Nanobody substitutions against a putative pterin-4-alpha-carbinolamine dehydratase

The target is a bacterial putative pterin-4-alpha-carbinolamine dehydratase.

Target sequence: MATFTETQINEHLAGLEGWTTDGVAIEKRFEFDDFKAAFDFMATAAPKIDALDHHPEWTNVYNRVDVRLSSHDVGGVTERDLELAGILDRIATAQ

Starting nanobody binder, numbered sequentially along the chain: QVQLVESGGGLVQSGDSLRLSCTASGRIFSIIAMGWYRQAPGKRRELVADIFRDGDTLYADSVKGRFTISRDNTKDTVYLQMNSLKPEDTAVYYCNALLGGFGRQYWGKGTQVTVSS

The two are predicted to dock like this:
């Protein structure tokens, strides 16, 4: 699975809202109304993340979930990172 | 490339039901999720219902218990059964699909649903 260049990553992120890149990962901060909404987001995402077999680096502090997606086995951003980003955006919209 | 065609919208009275359908066609390699969004005049677009490849569904709180999303796995088609319609449900309803590969989203052109009292 090939990694994307930073230019390619930015082209793909144009179709997504709020995601940024440093060339080796993509990141987004999700903010919710309260802790329960943030936790419900993570809990809803977990089985889909497991089914995809592609786990994010993420941190929850109160109403925020900071997400970092990268493909460690190849040292960069792949299509799997972009797919998971899309899934997380849809789940967040439902909260 | 990929096209989404909605159908089933129309004018109905409060309390009536409608069933929307959306069929995806074109060069489809994988569909991760399909769903419905709606936009009323002067309001932002909002999620109505979503169904994921694994069969899980999500609903906006405002439609829970009244709307049901389902999928025909053989046709790349998703349905929205809308029961107990209210004037507040009046909006343009858009189909959306999230495809695999690059996380690309595709939107239909929308179908109008109007609920009169």
């Amino acid at each position: 699975m090939a990694t994307f260049t930073e230019t390619q990553i930015n082209e793909h992120l144009a179709g997504l809202e709020g995601w940024t890149t440093d060339g080796v990962a993509i990141e987004k901060r999700f903010e919710f109304d309260d802790f329960k909404a943030a936790f419900d987001f993570m809990a809803t995402a977990a089985p889909k993340i497991d089914a995809l077999d592609h786990h994010p680096e993420w941190t929850n502090v109160y109403n925020r979930v900071d997400v970092r997606l990268s493909s460690h086995d190849v040292g960069g951003v792949t299509e799997r990172d972009l797919e998971l980003a899309g899934i997380l955006d849809r789940i967040a919209t439902a909260q | 490339q990929v096209q989404l065609v909605e159908s089933g919208g129309g004018l109905v009275q409060s309390g009536d039901s409608l069933r929307l359908s959306c069929t995806a066609s074109g060069r489809i390699f994988s569909i991760i999720a399909m769903g419905w969004y709606r936009q009323a005049p002067g309001k932002r677009r909002e999620l109505v219902a979503d169904i994921f490849r694994d069969g899980d569904t999500l609903y906006a709180d405002s439609v829970k218990g009244r709307f049901t999303i389902s999928r025909d796995n053989t046709k790349d088609t998703v349905y929205l059964q809308m029961n107990s319609l209210k004037p507040e449900d009046t909006a343009v309803y858009y189909c959306n699909a999230l495809l695999g590969g690059f996380g690309r989203q595709y939107w239909g052109k929308g179908t109008q649903v109007t609920v009169s009292s």

All structures and binding changes here are computed predictions, and none has been checked by measurement.

1. Could I32T/L58N weaken the interaction with the target? Yes, it is predicted to, so the starting design remains the parent sequence. In CDR1, T32 hydrogen-bonds to target E83 where isoleucine packed, and still touches target I87. In CDR2, polar N58 keeps leucine's contact with target A94 but loses I91. Binder F102 also leaves target F4 and H12, while binder R104 picks up H12. The lost packing may outweigh the new contacts.

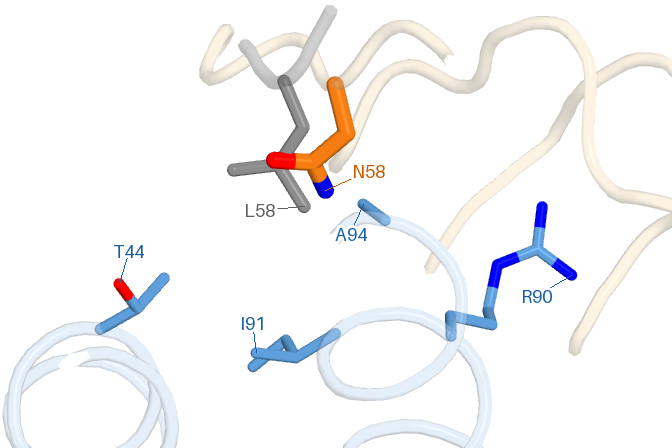
L58N near target T44, R90, I91 and A94, with the old side chain gray, the new one orange and target residues blue. The close-ups each come from a single predicted structure, whose polar contacts are dashed; some don't hold up in repeat predictions, and the text doesn't count them.

2. How does D56Y/G100Y change affinity for the target? Predicted affinity falls sharply, and the variant is dropped. In the parent sequence, D56 in CDR2 forms a salt bridge with target K48, and G100 in CDR3 grazes target E83. The variant cannot be placed reliably, so lost charge and crowding by either tyrosine are only possible causes.

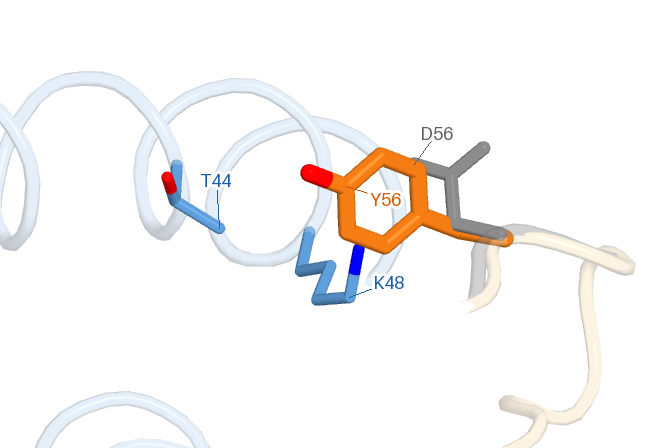
D56Y laid onto the parent sequence's pose, beside target T44 and K48.

3. Does D50G/F52Y strengthen binding to the target? No, modelled binding gets much weaker, and the parent sequence stays. Its CDR2 pairs D50 with target R90 in a salt bridge and rests F52 against target K48. The new contacts are uncertain. Glycine cannot replace the charge pair, which is a plausible cause, though the added hydroxyl at 52 may also matter.

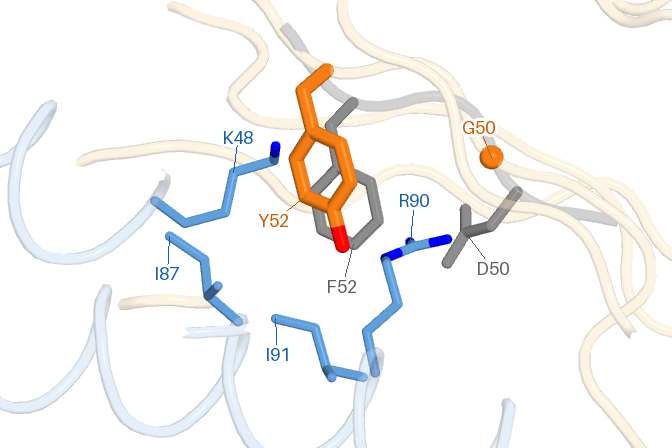
D50G/F52Y with target K48, I87, R90 and I91.

4. G35F/D50K: keep or toss, binding-wise? Toss; computed binding worsens greatly. Binder G35 in CDR1 lies just within reach of target R90, the partner of binder D50. No dependable arrangement emerges for the variant, but lysine would bring a like charge to that arginine, and phenylalanine could crowd it.

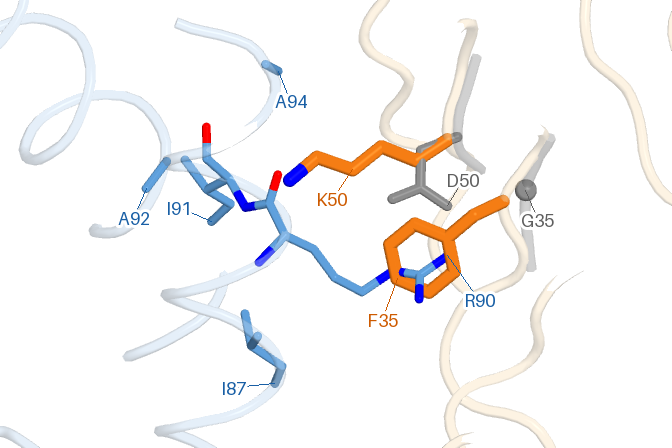
G35F/D50K laid onto the parent sequence's pose, near target I87, R90, I91 and A94.

5. Would you expect D54N/G101Y to loosen this binder's hold on the target? Yes, the predicted hold loosens, and neither substitution is kept. Beforehand, D54 in CDR2 brushes target K48, and the backbone of G101 in CDR3 hydrogen-bonds to target E83. Removing a charge near the lysine or adding a ring to the loop could be responsible, but the variant's placement is too uncertain to tell.

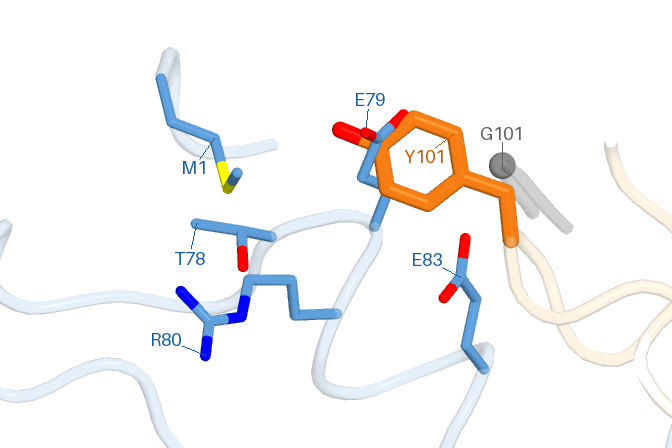
G101Y laid onto the parent sequence's pose, near target E79, R80 and E83.

6. Does D50F/F52R cost us anything in binding? Yes, the predicted loss is large, and the variant is discarded. It has no trustworthy bound model. Phenylalanine removes binder D50's salt bridge to target R90, while arginine replaces the ring against target K48 with a positive charge. Every variant so far that lacks D50 fares badly, suggesting that the acid matters, although it never changes alone.

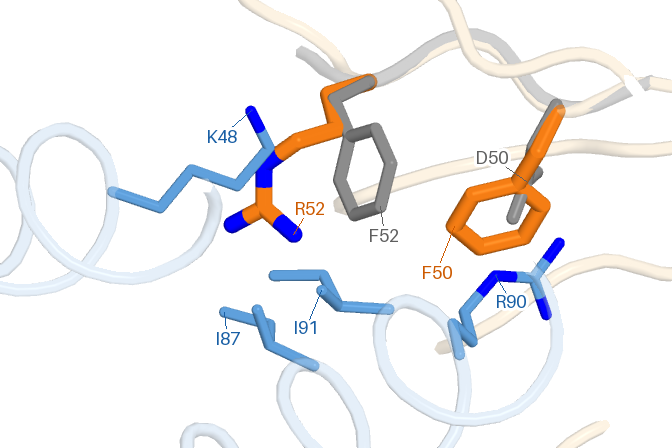
D50F/F52R laid onto the parent sequence's pose, with target K48, I87, R90 and I91.

7. Could I32T/G101M weaken the interaction? Unlikely; it is predicted to stay similar, and the parent sequence stands. Binder T32 again hydrogen-bonds to target E83 and lies against I87. Binder M101 gives up glycine's backbone bond to E83 and only skims target E79. Either that bond is dispensable or threonine makes up for it.

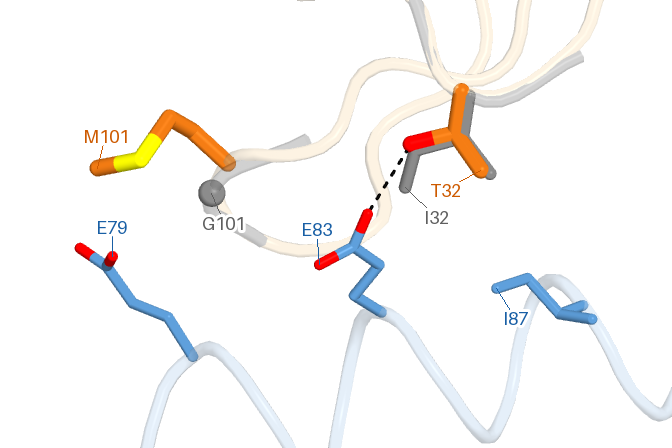
I32T/G101M with target E79, E83 and I87.

8. How does F52W/N96Q change affinity? Computed affinity hardly moves, so neither substitution is adopted. Binder F52 touches only target K48, whereas the larger W52 also covers I87, R90 and I91. In CDR3, Q96 keeps asparagine's hydrogen bond to R90 and adds a backbone one. Binder Y37 meets target T93, and binder R53 pairs with target E83. These gains may be offset as binder L58 leaves target I91 and A94 and binder G101 loses its bond to E83.

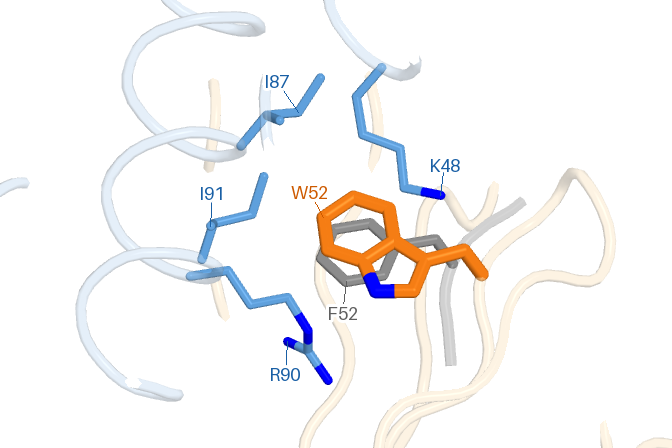
F52W with target K48, I87, R90 and I91.

9. Does F52W/F102Y strengthen binding? Yes, predicted binding strengthens, and this becomes the parent sequence. Binder W52 again spreads from target K48 across I87, R90 and I91, a broad ring suiting their hydrocarbon portions. In CDR3, Y102 keeps target H12 but trades F4 for packing and a hydrogen bond with E79. Binder R53 again bridges to target E83, and binder L58 loses target I91 and A94. Since W52 also appears in the neutral variant 8, its companion substitution seems to matter.

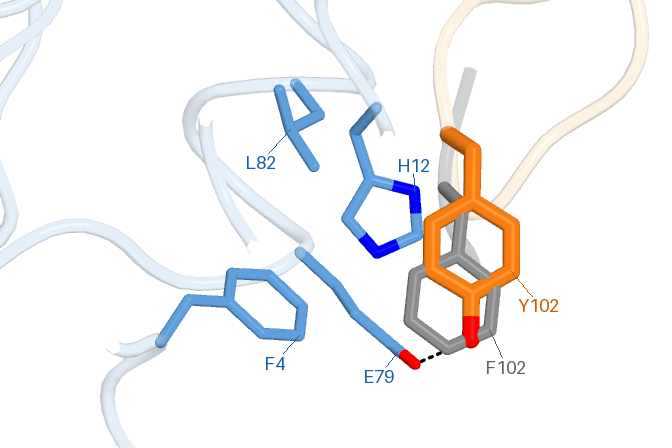
F102Y with target F4, H12, E79 and L82.

10. D54Y/G103K: keep or toss, binding-wise? Toss; binding is expected to be far worse. Binder D54 now forms a salt bridge with target K48, which tyrosine cannot preserve. G103 in CDR3 sits lightly against target L16, L82, E83 and G86, where a long lysine may not fit. The variant's own contacts remain unresolved.

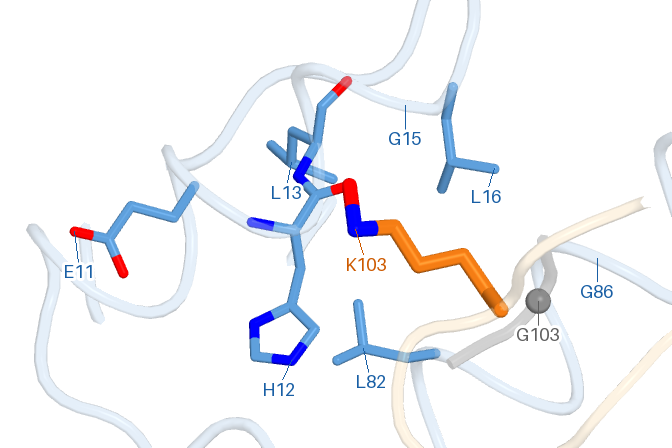
G103K with target H12, L16, L82 and G86.

11. Would you expect A33D/Y102F to loosen the hold? Yes, the modelled hold loosens greatly, and the parent sequence stays. There, A33 in CDR1 lies against target R90, and binder Y102 touches target H12 and hydrogen-bonds to E79. The variant has no reliable pose. Because F102 is accommodated in earlier designs, suspicion falls on aspartate, which may fit poorly here even beside an arginine.

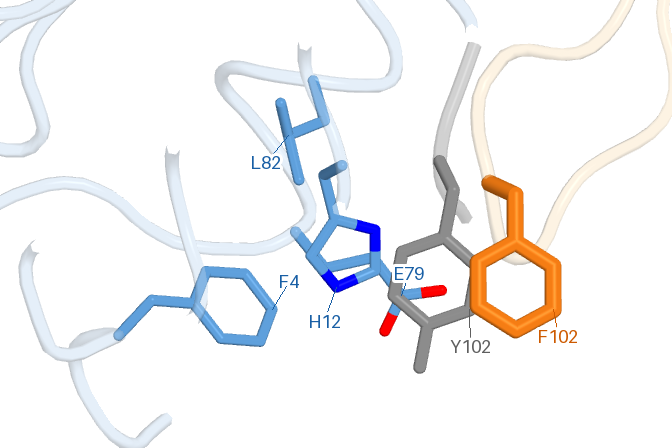
Y102F with target F4, H12, E79 and L82.

12. Does W52F/Q105E cost us anything in binding? Yes, predicted binding declines, so the variant is set aside. Binder F52 keeps target K48 but gives up I87, R90 and I91. In CDR3, E105 turns a hydrogen bond with R90 into a salt bridge. That apparently cannot repay the smaller ring and the loss of binder D54's bridge to K48 and binder Y102's hydrogen bond to target E79.

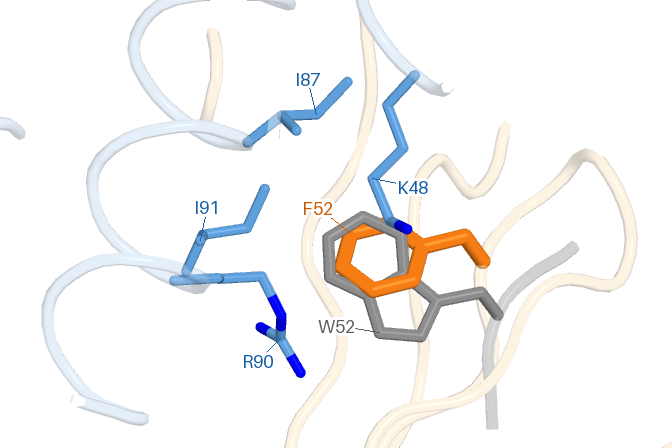
W52F with target K48, I87, R90 and I91.

13. Could A33F/G103D weaken the interaction? Yes, it is predicted to weaken severely, and neither substitution carries forward. Binder A33 fits against target R90, and binder G103 skirts target L16, L82, E83 and G86. The new geometry is unclear, but a ring could clash with R90 and an acid could repel E83. Together with variants 10 and 11, this suggests little room at these positions.

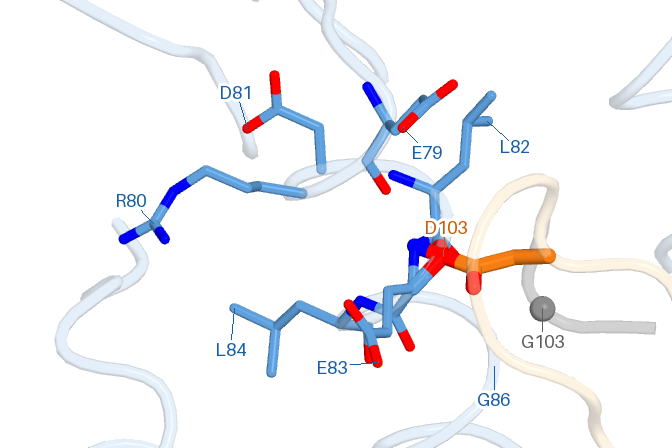
G103D with target E79, L82, E83 and G86.

14. How does G100S/G101E change affinity? It raises predicted affinity, giving a new parent sequence. Binder S100 settles against target E83, which glycine only grazed, while binder E101 loses the backbone bond to E83 and just reaches target E79. Binder Y102 gains target L82 but loses its hydrogen bond to E79, and binder I32 and R53 both let go of E83. These contacts do not clearly explain the gain; replacing glycines may stiffen CDR3.

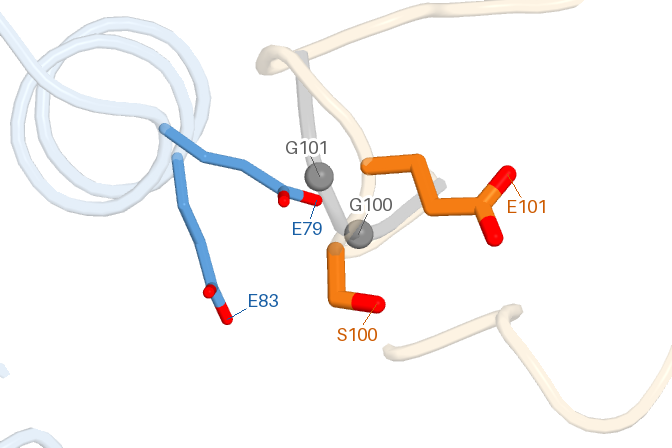
G100S/G101E with target E79 and E83.

15. Does D56T/T57I strengthen binding? Yes, computed binding improves, and both substitutions join the parent sequence. Binder T56 exchanges aspartate's salt bridge with target K48 for a hydrogen bond and packing, which may suit a lysine already paired with binder D54. Its CDR2 neighbor at 57 has no lasting target contact before or after, though an indirect contribution is possible.

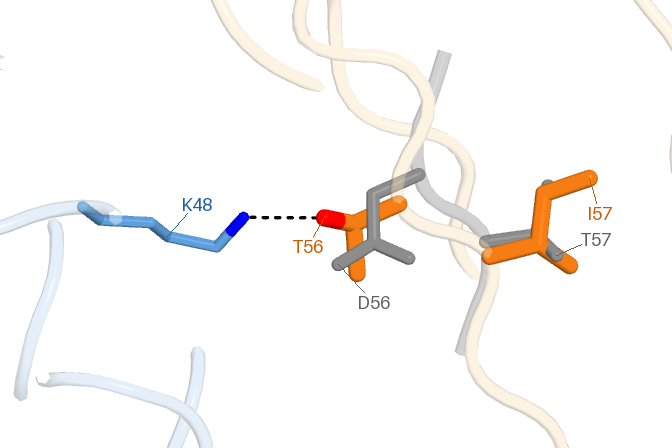
D56T/T57I with target K48.

16. I28T/I32L: keep or toss, binding-wise? Either; predicted binding is about the same, and the parent sequence is retained. Position 28 in CDR1 has no steady contact with the target in either form. Binder L32 keeps target I87 and adds E83, perhaps balancing the loss of binder Y37's hydrogen bond to target T93 and binder L58's contact with target T44.

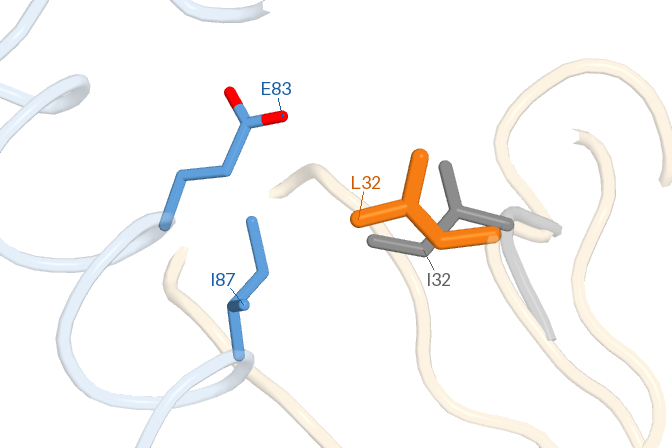
I32L with target E83 and I87.

17. Would you expect F29S/L58F to loosen the hold? No, the modelled hold is essentially unchanged, and the parent sequence stays. Neither residue at CDR1 position 29 engages the target consistently. Binder L58 now rests on target T44 and A94, and phenylalanine keeps both while adding K48, with no evident benefit.

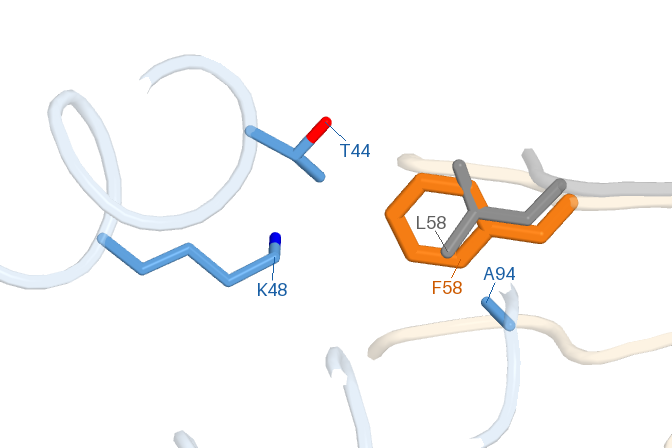
L58F with target T44, K48 and A94.

18. Does I32L/L58F cost us anything in binding? No cost is predicted, but no gain either, so the variant is not adopted. Binder L32 touches target I87 as isoleucine does, while binder F58 keeps target A94 and loses T44. Packing also lapses between binder A33 and target R90, and between binder T56 and target K48. The contacts do not explain why these losses are tolerated.

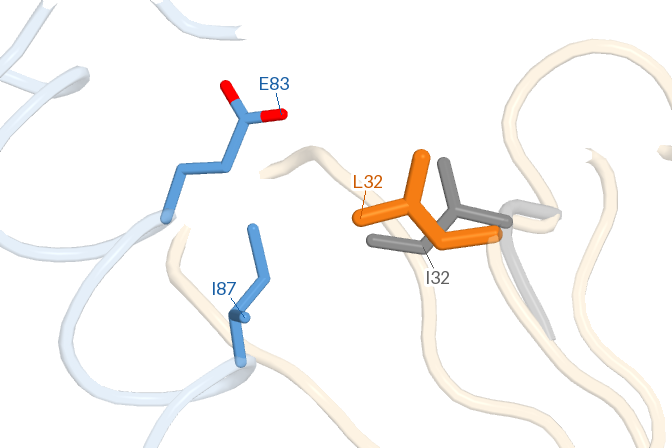
I32L beside target E83 and I87.

19. Could I28T/L58F weaken the interaction? Unlikely; it is expected to stay similar, and the parent sequence stands. Binder position 28 still makes no persistent contact, and binder F58 meets target T44 and A94 just as leucine does. Either hydrophobic side chain appears adequate at 58.

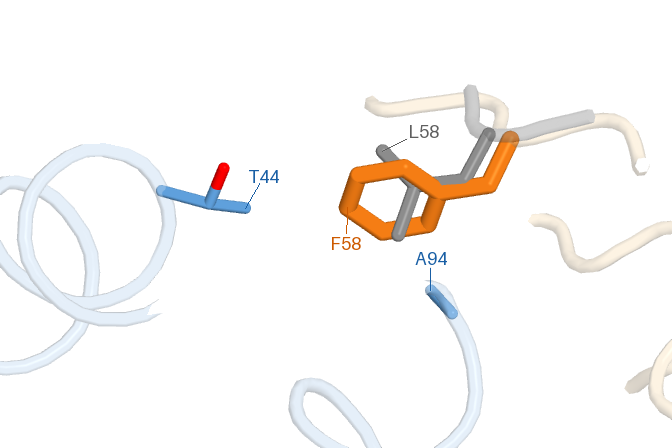
L58F with target T44 and A94.

The best design overall is variant 15, which carries F52W/D56T/T57I/G100S/G101E/F102Y. It is predicted to bind far better than the starting design, and its interface is modelled with confidence.

Final sequence: QVQLVESGGGLVQSGDSLRLSCTASGRIFSIIAMGWYRQAPGKRRELVADIWRDGTILYADSVKGRFTISRDNTKDTVYLQMNSLKPEDTAVYYCNALLSEYGRQYWGKGTQVTVSS

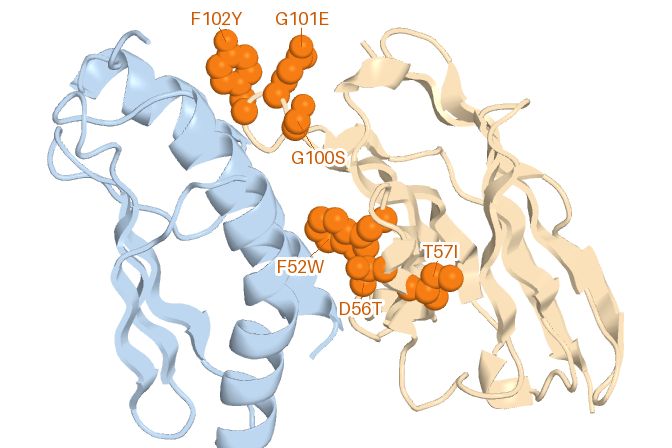
The final complex, with the target pale blue, the binder pale orange and the side chains that differ from the start as orange spheres.

The predictions favor a binder that surrounds R90 on the target's helical face. Binder D50 supplies the opposite charge, N96 supplies hydrogen bonds, and A33, W52 and L98 supply packing. A broad aromatic side chain at 52 also spans target K48, I87 and I91. Target K48 is well served by an acid at binder 54 and a small polar threonine at 56.

At the edges, the favored CDR3 combines S100 against target E83, its neighbor E101, and an aromatic Y102 against target F4, H12, E79 and L82. The binder's framework adds Y37 on target T93, and L47 on target T93 and A94. Hydrophobic residues suit binder 32 and 58, with latitude in which ones.

The predictions argue against removing the acids at binder 50 and 54, shrinking W52, or putting bulky or charged residues at 33 and 103. Because the substitutions come in pairs, these preferences are inferences. Overall, they favor negative charge beside target R90 and K48, broad hydrophobic cover between them, and small side chains where the two proteins come close.